# Shaping a minibinder against human Protein C10

The target is human Protein C10, with this sequence: ASASTQPAALSAEQAKVVLAEVIQAFSAPENAVRMDEARDNACNDMGKMLQFVLPVATQIQQEVIKAYGFSCDGEGVLKFARLVKSYEAQDPEIASLSGKLKALFLPPMTLPPHGPAAGGSVAAS

The starting design is an 85-residue helical minibinder: SWSPAELRAEYRFWRNKFMQLRNYRNKAKRELAINERKLRRMKGSGKDSIKLRKAIIMLKIMIVYVNWYMEDIREYLNRIEEMLQ

Co-folded model of the target and the binder:
Amino acid sequence: ASASTQPAALSAEQAKVVLAEVIQAFSAPENAVRMDEARDNACNDMGKMLQFVLPVATQIQQEVIKAYGFSCDGEGVLKFARLVKSYEAQDPEIASLSGKLKALFLPPMTLPPHGPAAGGSVAAS
Amino acid sequence: SWSPAELRAEYRFWRNKFMQLRNYRNKAKRELAINERKLRRMKGSGKDSIKLRKAIIMLKIMIVYVNWYMEDIREYLNRIEEMLQ
Repeated sequence: ASASTQPAALSAEQAKVVLAEVIQAFSAPENAVRMDEARDNACNDMGKMLQFVLPVATQIQQEVIKAYGFSCDGEGVLKFARLVKSYEAQDPEIASLSGKLKALFLPPMTLPPHGPAAGGSVAAS
Repeated sequence: SWSPAELRAEYRFWRNKFMQLRNYRNKAKRELAINERKLRRMKGSGKDSIKLRKAIIMLKIMIVYVNWYMEDIREYLNRIEEMLQ
């Protein structure tokens, strides 16, 4: 168990746990309905997607992350997003989970961004 | 496996998304600056400042997510370009 002296940063393992719970919360039927309603109100307009969906997504996230020491408001959600982003480059599981979180606002990218040939595509002759 | 036509369609779709997000991020940055100026003019903790502070935080969240996603799209577009070479 971690000591209560850790300031605001969670470990990568703790961030994974919180992030997984946040993602699962969006799959709950009541939250999925609210997200779908917000998306319907946006009428496939990118700006309205961000304006209508983001507040709902923020409310869902703040309720989950409050159990982990974040404030239950937009400041907590902002800090959580920055924390996840700080681990994304070094932890492929966090990168996968954060991709699911970002996909709430936009369709997911279908090609894997972290393919096995990181030195560029050598498929060309 | 992706055909060259599918790769070009995917590139065009995500380049379009990138440009849309950039426009919204730029609008959000302008609104944020306006709202932060308004908040400084209020000087106190007045009741109107609570609504404005919430709007500022939502704009900051939007900007963080949009920048974050644009980074991913840029990397994705670069990968598609390499696959098309």

The target's site combines hydrophobic helix residues, including Leu50, Leu54, Leu78 and Phe105, with charged Lys85, Glu88 and Lys102 and a loop running from Leu106 to His114. All structures and binding outcomes here are computed, not measured. Each design makes changes to the best binder so far, called the reference.

## 1. Y24F

Problem: Suppose Y24F is introduced. What happens to binding?

Solution: Probably very little. In the binder's first helix, Tyr24 hydrogen-bonds to the backbone of target Gly47. Phenylalanine lacks the necessary hydroxyl but still rests against target Gly47 and Leu50, suggesting that the bond is dispensable. The reference stays.

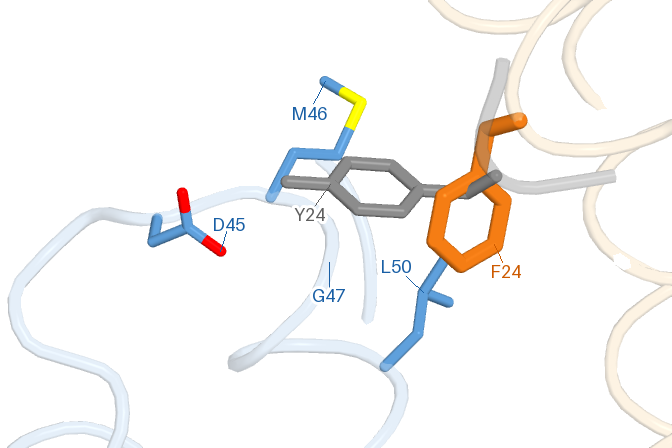
Y24F beside target Gly47 and Leu50, with the old side chain gray, the new one orange and target residues blue. Here and below, any dashes link polar atoms that lie close in one sampled model; a bond that most other predictions lack is treated as absent in the text.

## 2. I61L and E82R

Problem: Is I61L with E82R harmful or helpful to the complex?

Solution: Neither; the prediction is roughly neutral. In the binder's second helix, Leu61 keeps isoleucine's contacts with target Gly74, Val77 and Leu78 but loses Leu54. Farther along, position 82 makes no lasting contact as either residue. Neither change is kept.

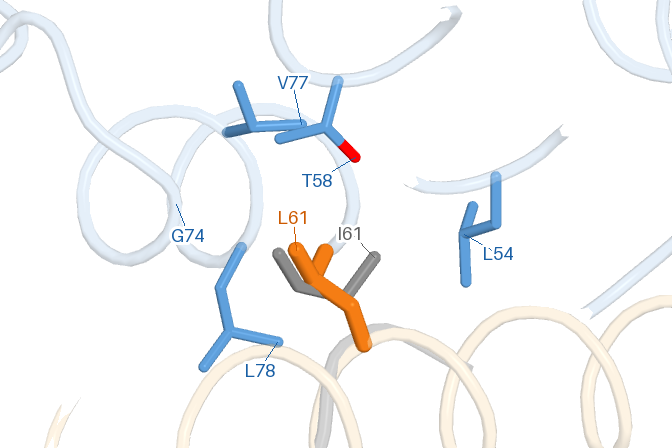
I61L among target Leu54, Gly74, Val77 and Leu78.

## 3. E82R

Problem: True or false: relative to the reference, E82R alone favors binding.

Solution: False; it is predicted to disfavor binding. The binder shifts, and its Tyr24 loses the bond to target Gly47. Neither side chain at position 82 steadily touches the target, so the contacts leave this unexplained. The reference stays.

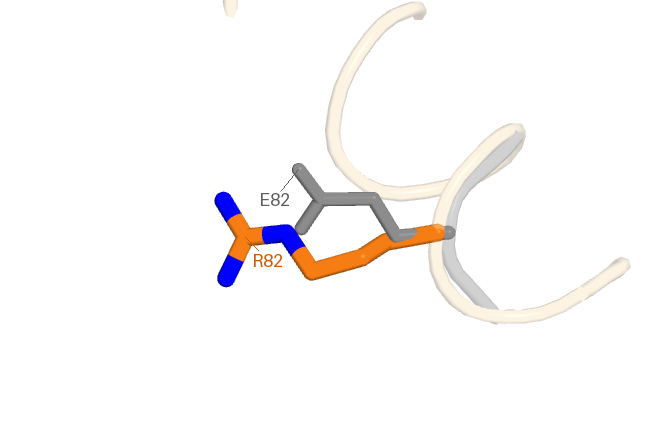
E82R, with the old binder overlaid on the new pose and no target residue near enough to draw.

## 4. W14F

Problem: Does binding survive W14F intact?

Solution: Yes, it is predicted to remain intact. The binder's first-helix Trp14 lies against target Pro107, Pro108 and Met109. Phenylalanine gives up Pro108 but retains the others, so a smaller ring seems sufficient. The change is not kept.

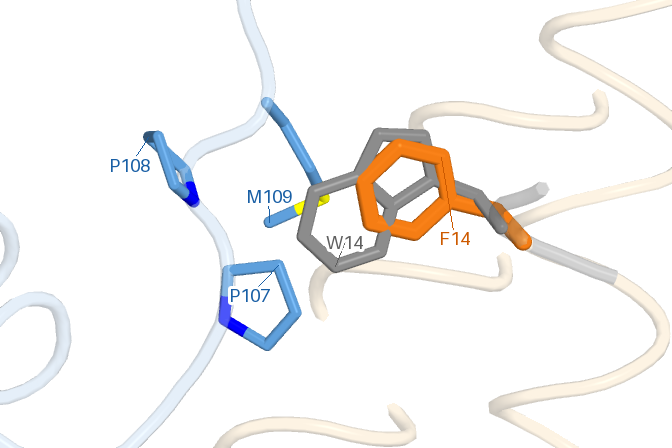
W14F beside target Pro107, Pro108 and Met109.

## 5. I57T and E82R

Problem: Suppose I57T and E82R enter together. How does binding respond?

Solution: It probably changes little. In the binder's second helix, Thr57 preserves isoleucine's contacts with target Gly74 and Glu75 and adds a hydrogen bond to Glu75. That bond may merely repay the cost of taking a hydroxyl from water. Binder Arg82 has no steady partner, and the reference stands.

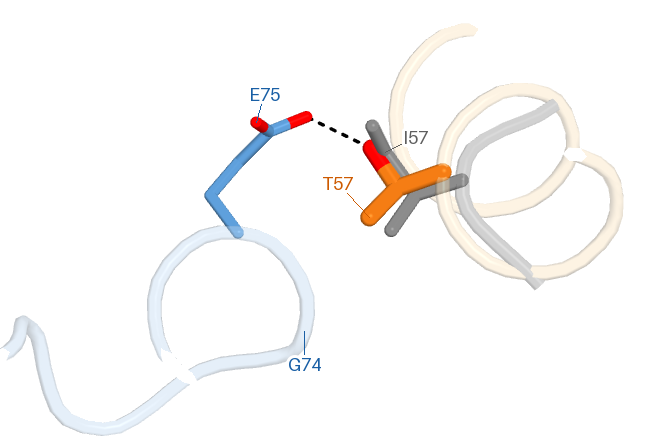
I57T beside target Gly74 and Glu75.

## 6. K60I and I61W

Problem: Do K60I and I61W harm or help the complex?

Solution: They are predicted to harm it greatly. Binder Ile60 adds target Gly74 and Val77 to lysine's contact with Leu78. Binder Trp61 leaves target Leu54, Gly74 and Leu78 for Thr58, Gln61, Ile65 and Phe80, and the binder moves. The ring may be too bulky, though neither change is isolated. Both are dropped.

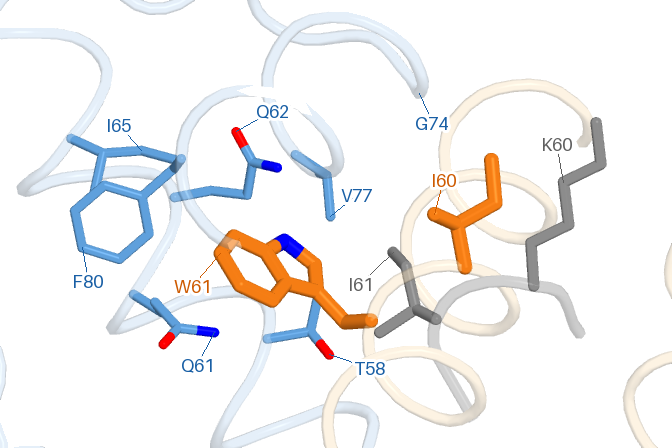
K60I and I61W near target Thr58, Gln61, Val77 and Phe80.

## 7. W14F and W68G

Problem: True or false: W14F with W68G favors binding over the reference.

Solution: False; modelled binding weakens. The binder's second-helix Trp68 spans target Ala81, Val84, Lys85, Ser98 and Lys102 and hydrogen-bonds to Glu88; glycine only grazes Lys102. Binder Phe14 retains just target Met109. Since W14F alone is neutral, losing the large ring at 68 is the likely cause. The reference stays.

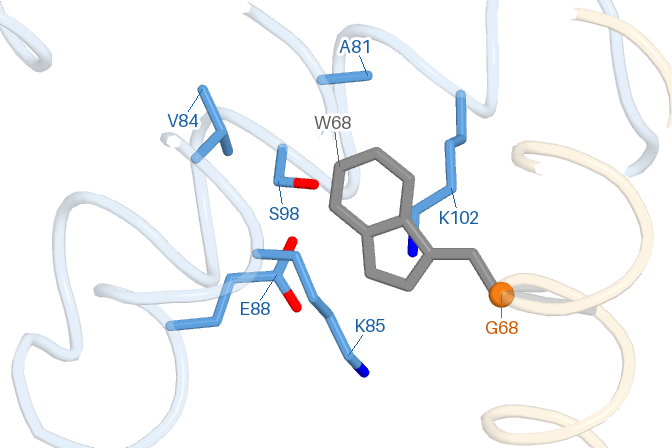
W68G among target Val84, Lys85, Glu88 and Lys102.

## 8. Y65D and D72Q

Problem: Does binding come through Y65D and D72Q intact?

Solution: Yes, by prediction. In the second helix, binder position 65 trades target Ala81, Leu101 and Phe105 for Leu54 and a salt bridge to Lys102. Position 72 loses its own bridge to that lysine, but also its repulsion from target Glu88, and merely brushes target Met109. These effects may cancel. Neither change is kept.

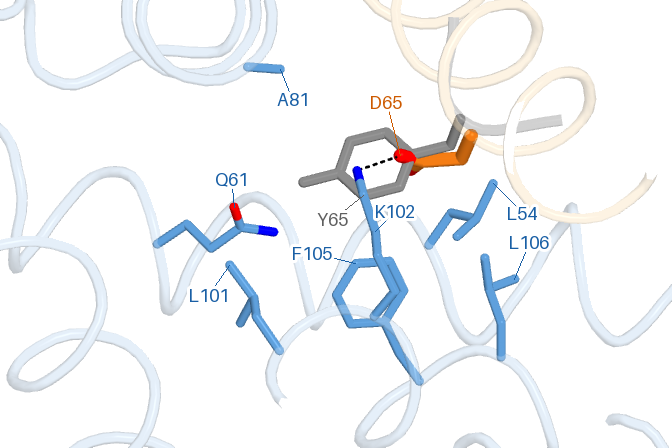
Y65D near target Leu54, Leu101, Lys102 and Phe105.

## 9. Y69Q and D72S

Problem: Suppose the binder takes Y69Q and D72S. What becomes of binding?

Solution: It probably weakens. Binder Tyr69 touches target Leu106 and Met109 and bonds to Pro107's backbone; glutamine bonds to the backbone of target Phe105 instead. Binder Ser72 meets target Leu106 but cannot form aspartate's salt bridge, and the binder shifts. Either loss could matter, and both changes are dropped.

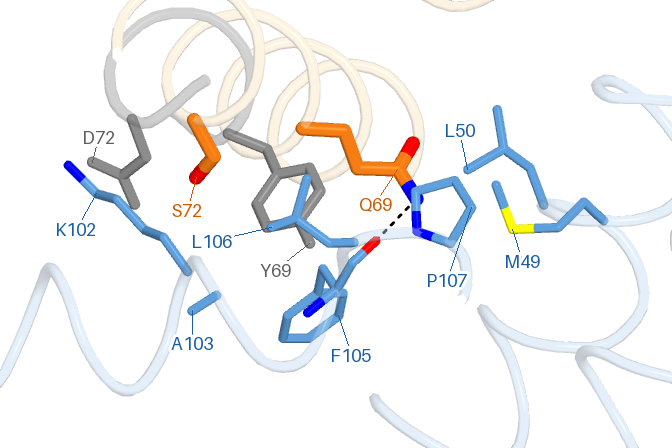
Y69Q and D72S near target Lys102, Phe105, Leu106 and Pro107.

## 10. Y65A and V66I

Problem: Is Y65A with V66I harmful or helpful?

Solution: Harmful, in the modelled complex. Binder Ala65 touches target Leu54 in place of tyrosine's Ala81, Leu101 and Phe105, while binder Ile66 meets target Leu50 as valine does. The binder settles differently, perhaps because bulk is redistributed along its helix, but neither change can be blamed alone. The reference stands.

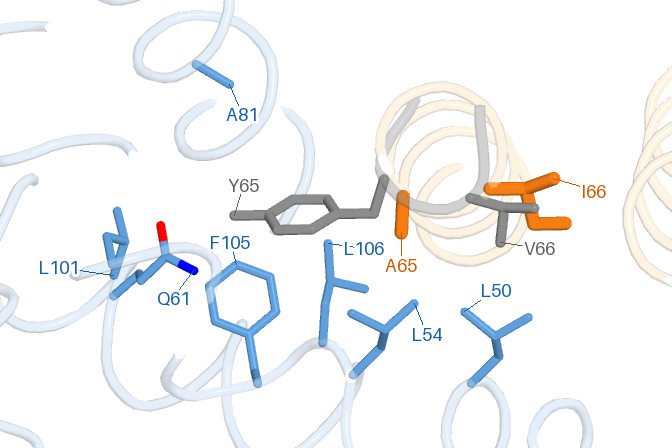
Y65A and V66I near target Leu50, Leu54 and Phe105.

## 11. L21A and D72M

Problem: True or false: L21A with D72M favors binding.

Solution: False; weaker binding is expected. Shortening the binder's first-helix Leu21 nearly removes its contact with target Met46. Binder Met72 lies against target Lys102, Ala103 and Leu106 but forfeits the salt bridge. The binder moves, and the new packing apparently fails to cover the losses. Neither change is kept.

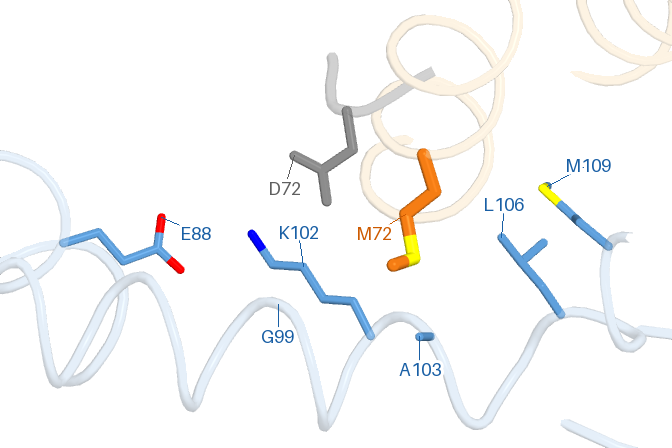
D72M beside target Lys102, Ala103 and Leu106.

## 12. Y69L and E82R

Problem: Does binding survive Y69L and E82R intact?

Solution: Yes, and it is predicted to improve. Binder Leu69 gives up tyrosine's contacts with target Pro107 and Met109, keeps Leu106 and gains Lys102 and Phe105. Elsewhere, binder Lys17 and Gln20 gain bonds to the backbones of target Asn44 and Met46.

Binder Arg82 still lacks a steady partner and is unfavorable alone, so Y69L probably supplies the gain. Compact, nonpolar leucine may suit this patch better than bulky tyrosine or polar glutamine. Both changes enter the new reference.

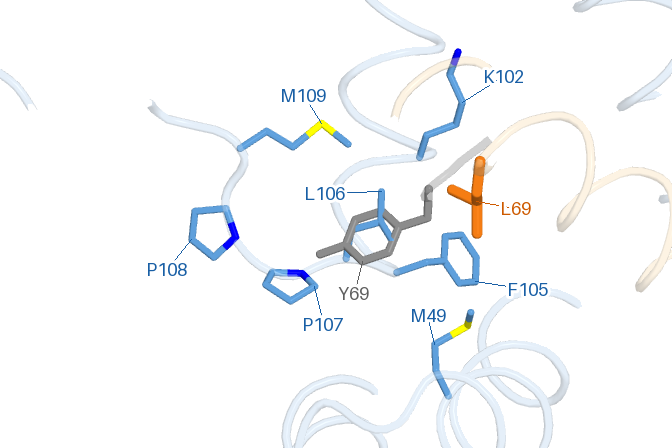
Y69L among target Lys102, Phe105, Leu106 and Pro107.

## 13. I57T and D72A

Problem: Suppose I57T and D72A are added. What happens to binding?

Solution: It probably weakens sharply. Binder Thr57 again bonds to target Glu75, while binder Ala72 exchanges the bridge to target Lys102 for contact with Leu106, and the binder shifts. Because I57T is tolerated in design 5, suspicion falls on the lost bridge, although D72A is not tested alone. The reference stays.

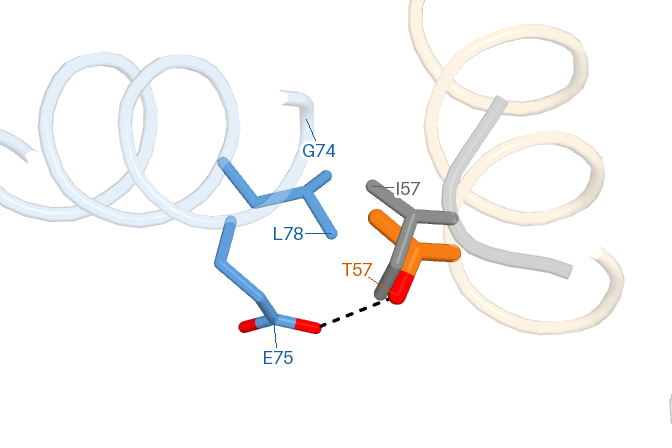
I57T near target Gly74, Glu75 and Leu78.

## 14. V64F

Problem: Is V64F harmful or helpful to the complex?

Solution: Helpful, by prediction. The binder's second-helix Val64 reaches only target Leu78. Phenylalanine keeps that contact and extends across target Ala81, Arg82 and Lys85. Long charged side chains have nonpolar stems, so the ring plausibly buries more surface along this target helix. V64F joins the reference.

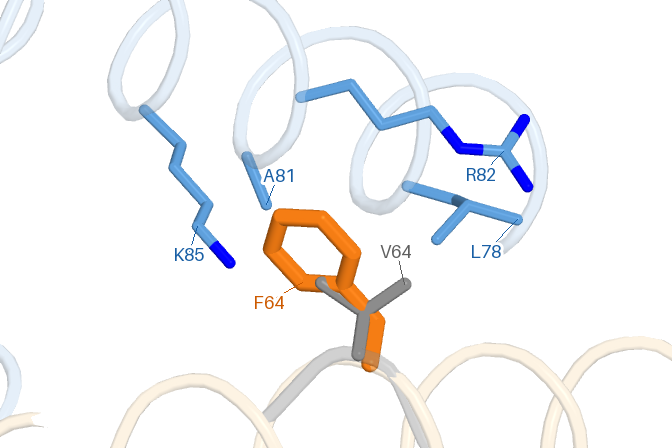
V64F beside target Leu78, Ala81, Arg82 and Lys85.

## 15. M62I and V66A

Problem: True or false: M62I with V66A favors binding over the reference.

Solution: True, though the predicted gain is slight. In the binder's second helix, position 62 switches from target Leu54 to Leu50, while Ala66, a turn away, largely withdraws from that same leucine. The smaller residue may make room for the branched one, but their contributions cannot be separated. Both are carried forward.

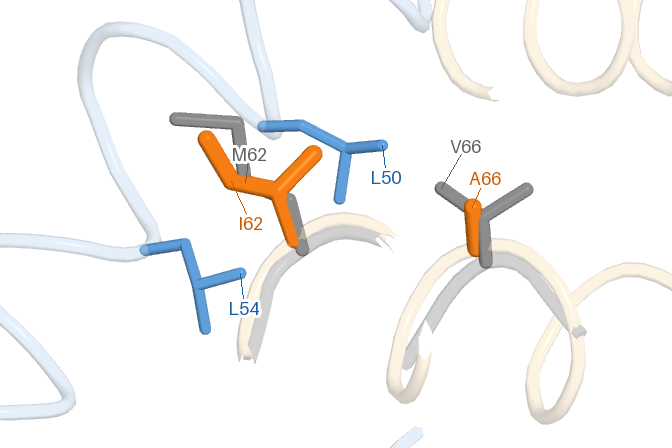
M62I and V66A beside target Leu50 and Leu54.

## 16. Y65S and I80Y

Problem: Does binding remain intact with Y65S and I80Y?

Solution: Yes, computed binding is about the same. Binder Ser65 keeps target Leu54 but loses Phe105 and the bond to Gln61 that tyrosine now makes. Near the helix's end, binder Ile80 only skims target Leu111, whereas tyrosine meets target Met109 and bonds to Thr110's backbone. Gain may offset loss, and the reference stands.

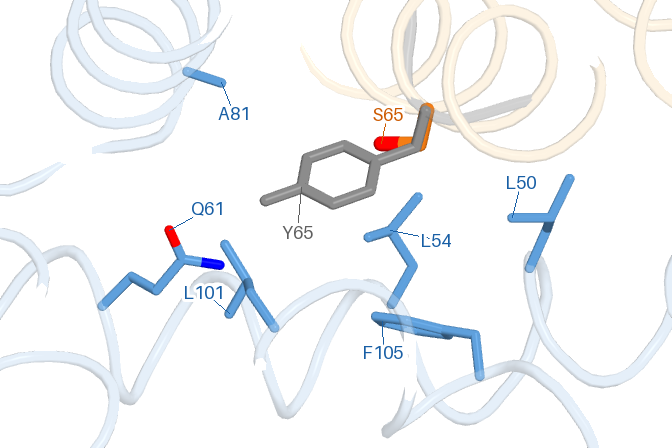
Y65S near target Leu54, Gln61 and Phe105.

## 17. I57T and I61L

Problem: Suppose I57T and I61L are combined. How does binding respond?

Solution: Probably hardly at all. Binder Thr57 loses target Leu78 but bonds to Glu75, and binder Leu61 trades target Leu54 for Val77. As in designs 2 and 5, these modest alterations in shape seem tolerated. Neither is kept.

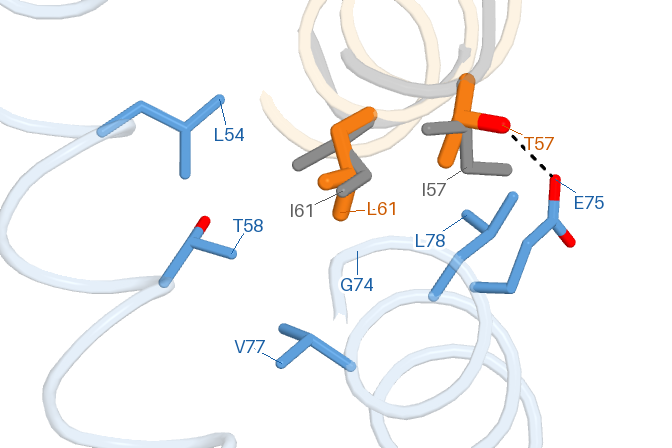
I57T and I61L near target Leu54, Glu75, Val77 and Leu78.

## What the target wants

The best design is design 15, carrying M62I, V64F, V66A, Y69L and E82R, and it is predicted to bind far better than the start.

Its sequence is: SWSPAELRAEYRFWRNKFMQLRNYRNKAKRELAINERKLRRMKGSGKDSIKLRKAIIMLKIIIFYANWLMEDIREYLNRIERMLQ

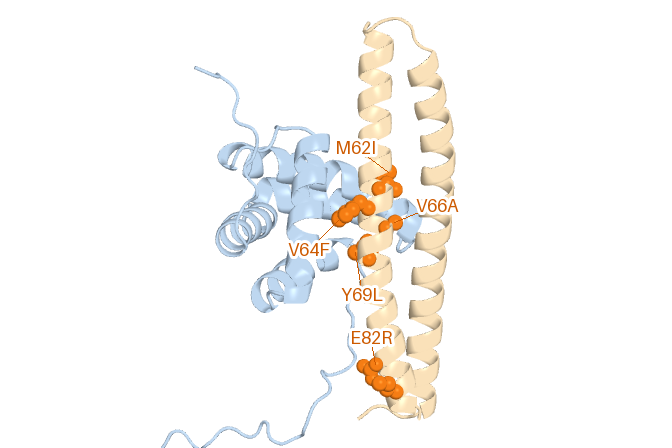
The final complex, with the target pale blue, the binder pale orange and side chains that differ from the start as orange spheres.

The predictions favor a largely hydrophobic face on the binder's second helix: phenylalanine at 64 across target Leu78 to Lys85, tryptophan at 68 beside target Glu88, and leucine at 69 against target Phe105 and Leu106. A medium aliphatic residue suits position 61, and isoleucine at 62 with alanine at 66 adds a little. Aspartate at 72 appears worth keeping: every design that replaces it fares worse, except the one in which binder Asp65 takes over the bridge to target Lys102.

At the edges, binder positions 14 and 24 accept phenylalanine, 57 accepts threonine, and 65 can lose its ring in some combinations. Binder Tyr76 holds the target's loop at Met109 to Leu111, though no alternative is tested.

The predictions discourage stripping the ring from 68, pairing tryptophan at 61 with isoleucine at 60, and shortening 21 while removing the charge at 72. Arginine at 82 is carried along with Y69L, and nothing here recommends it on its own.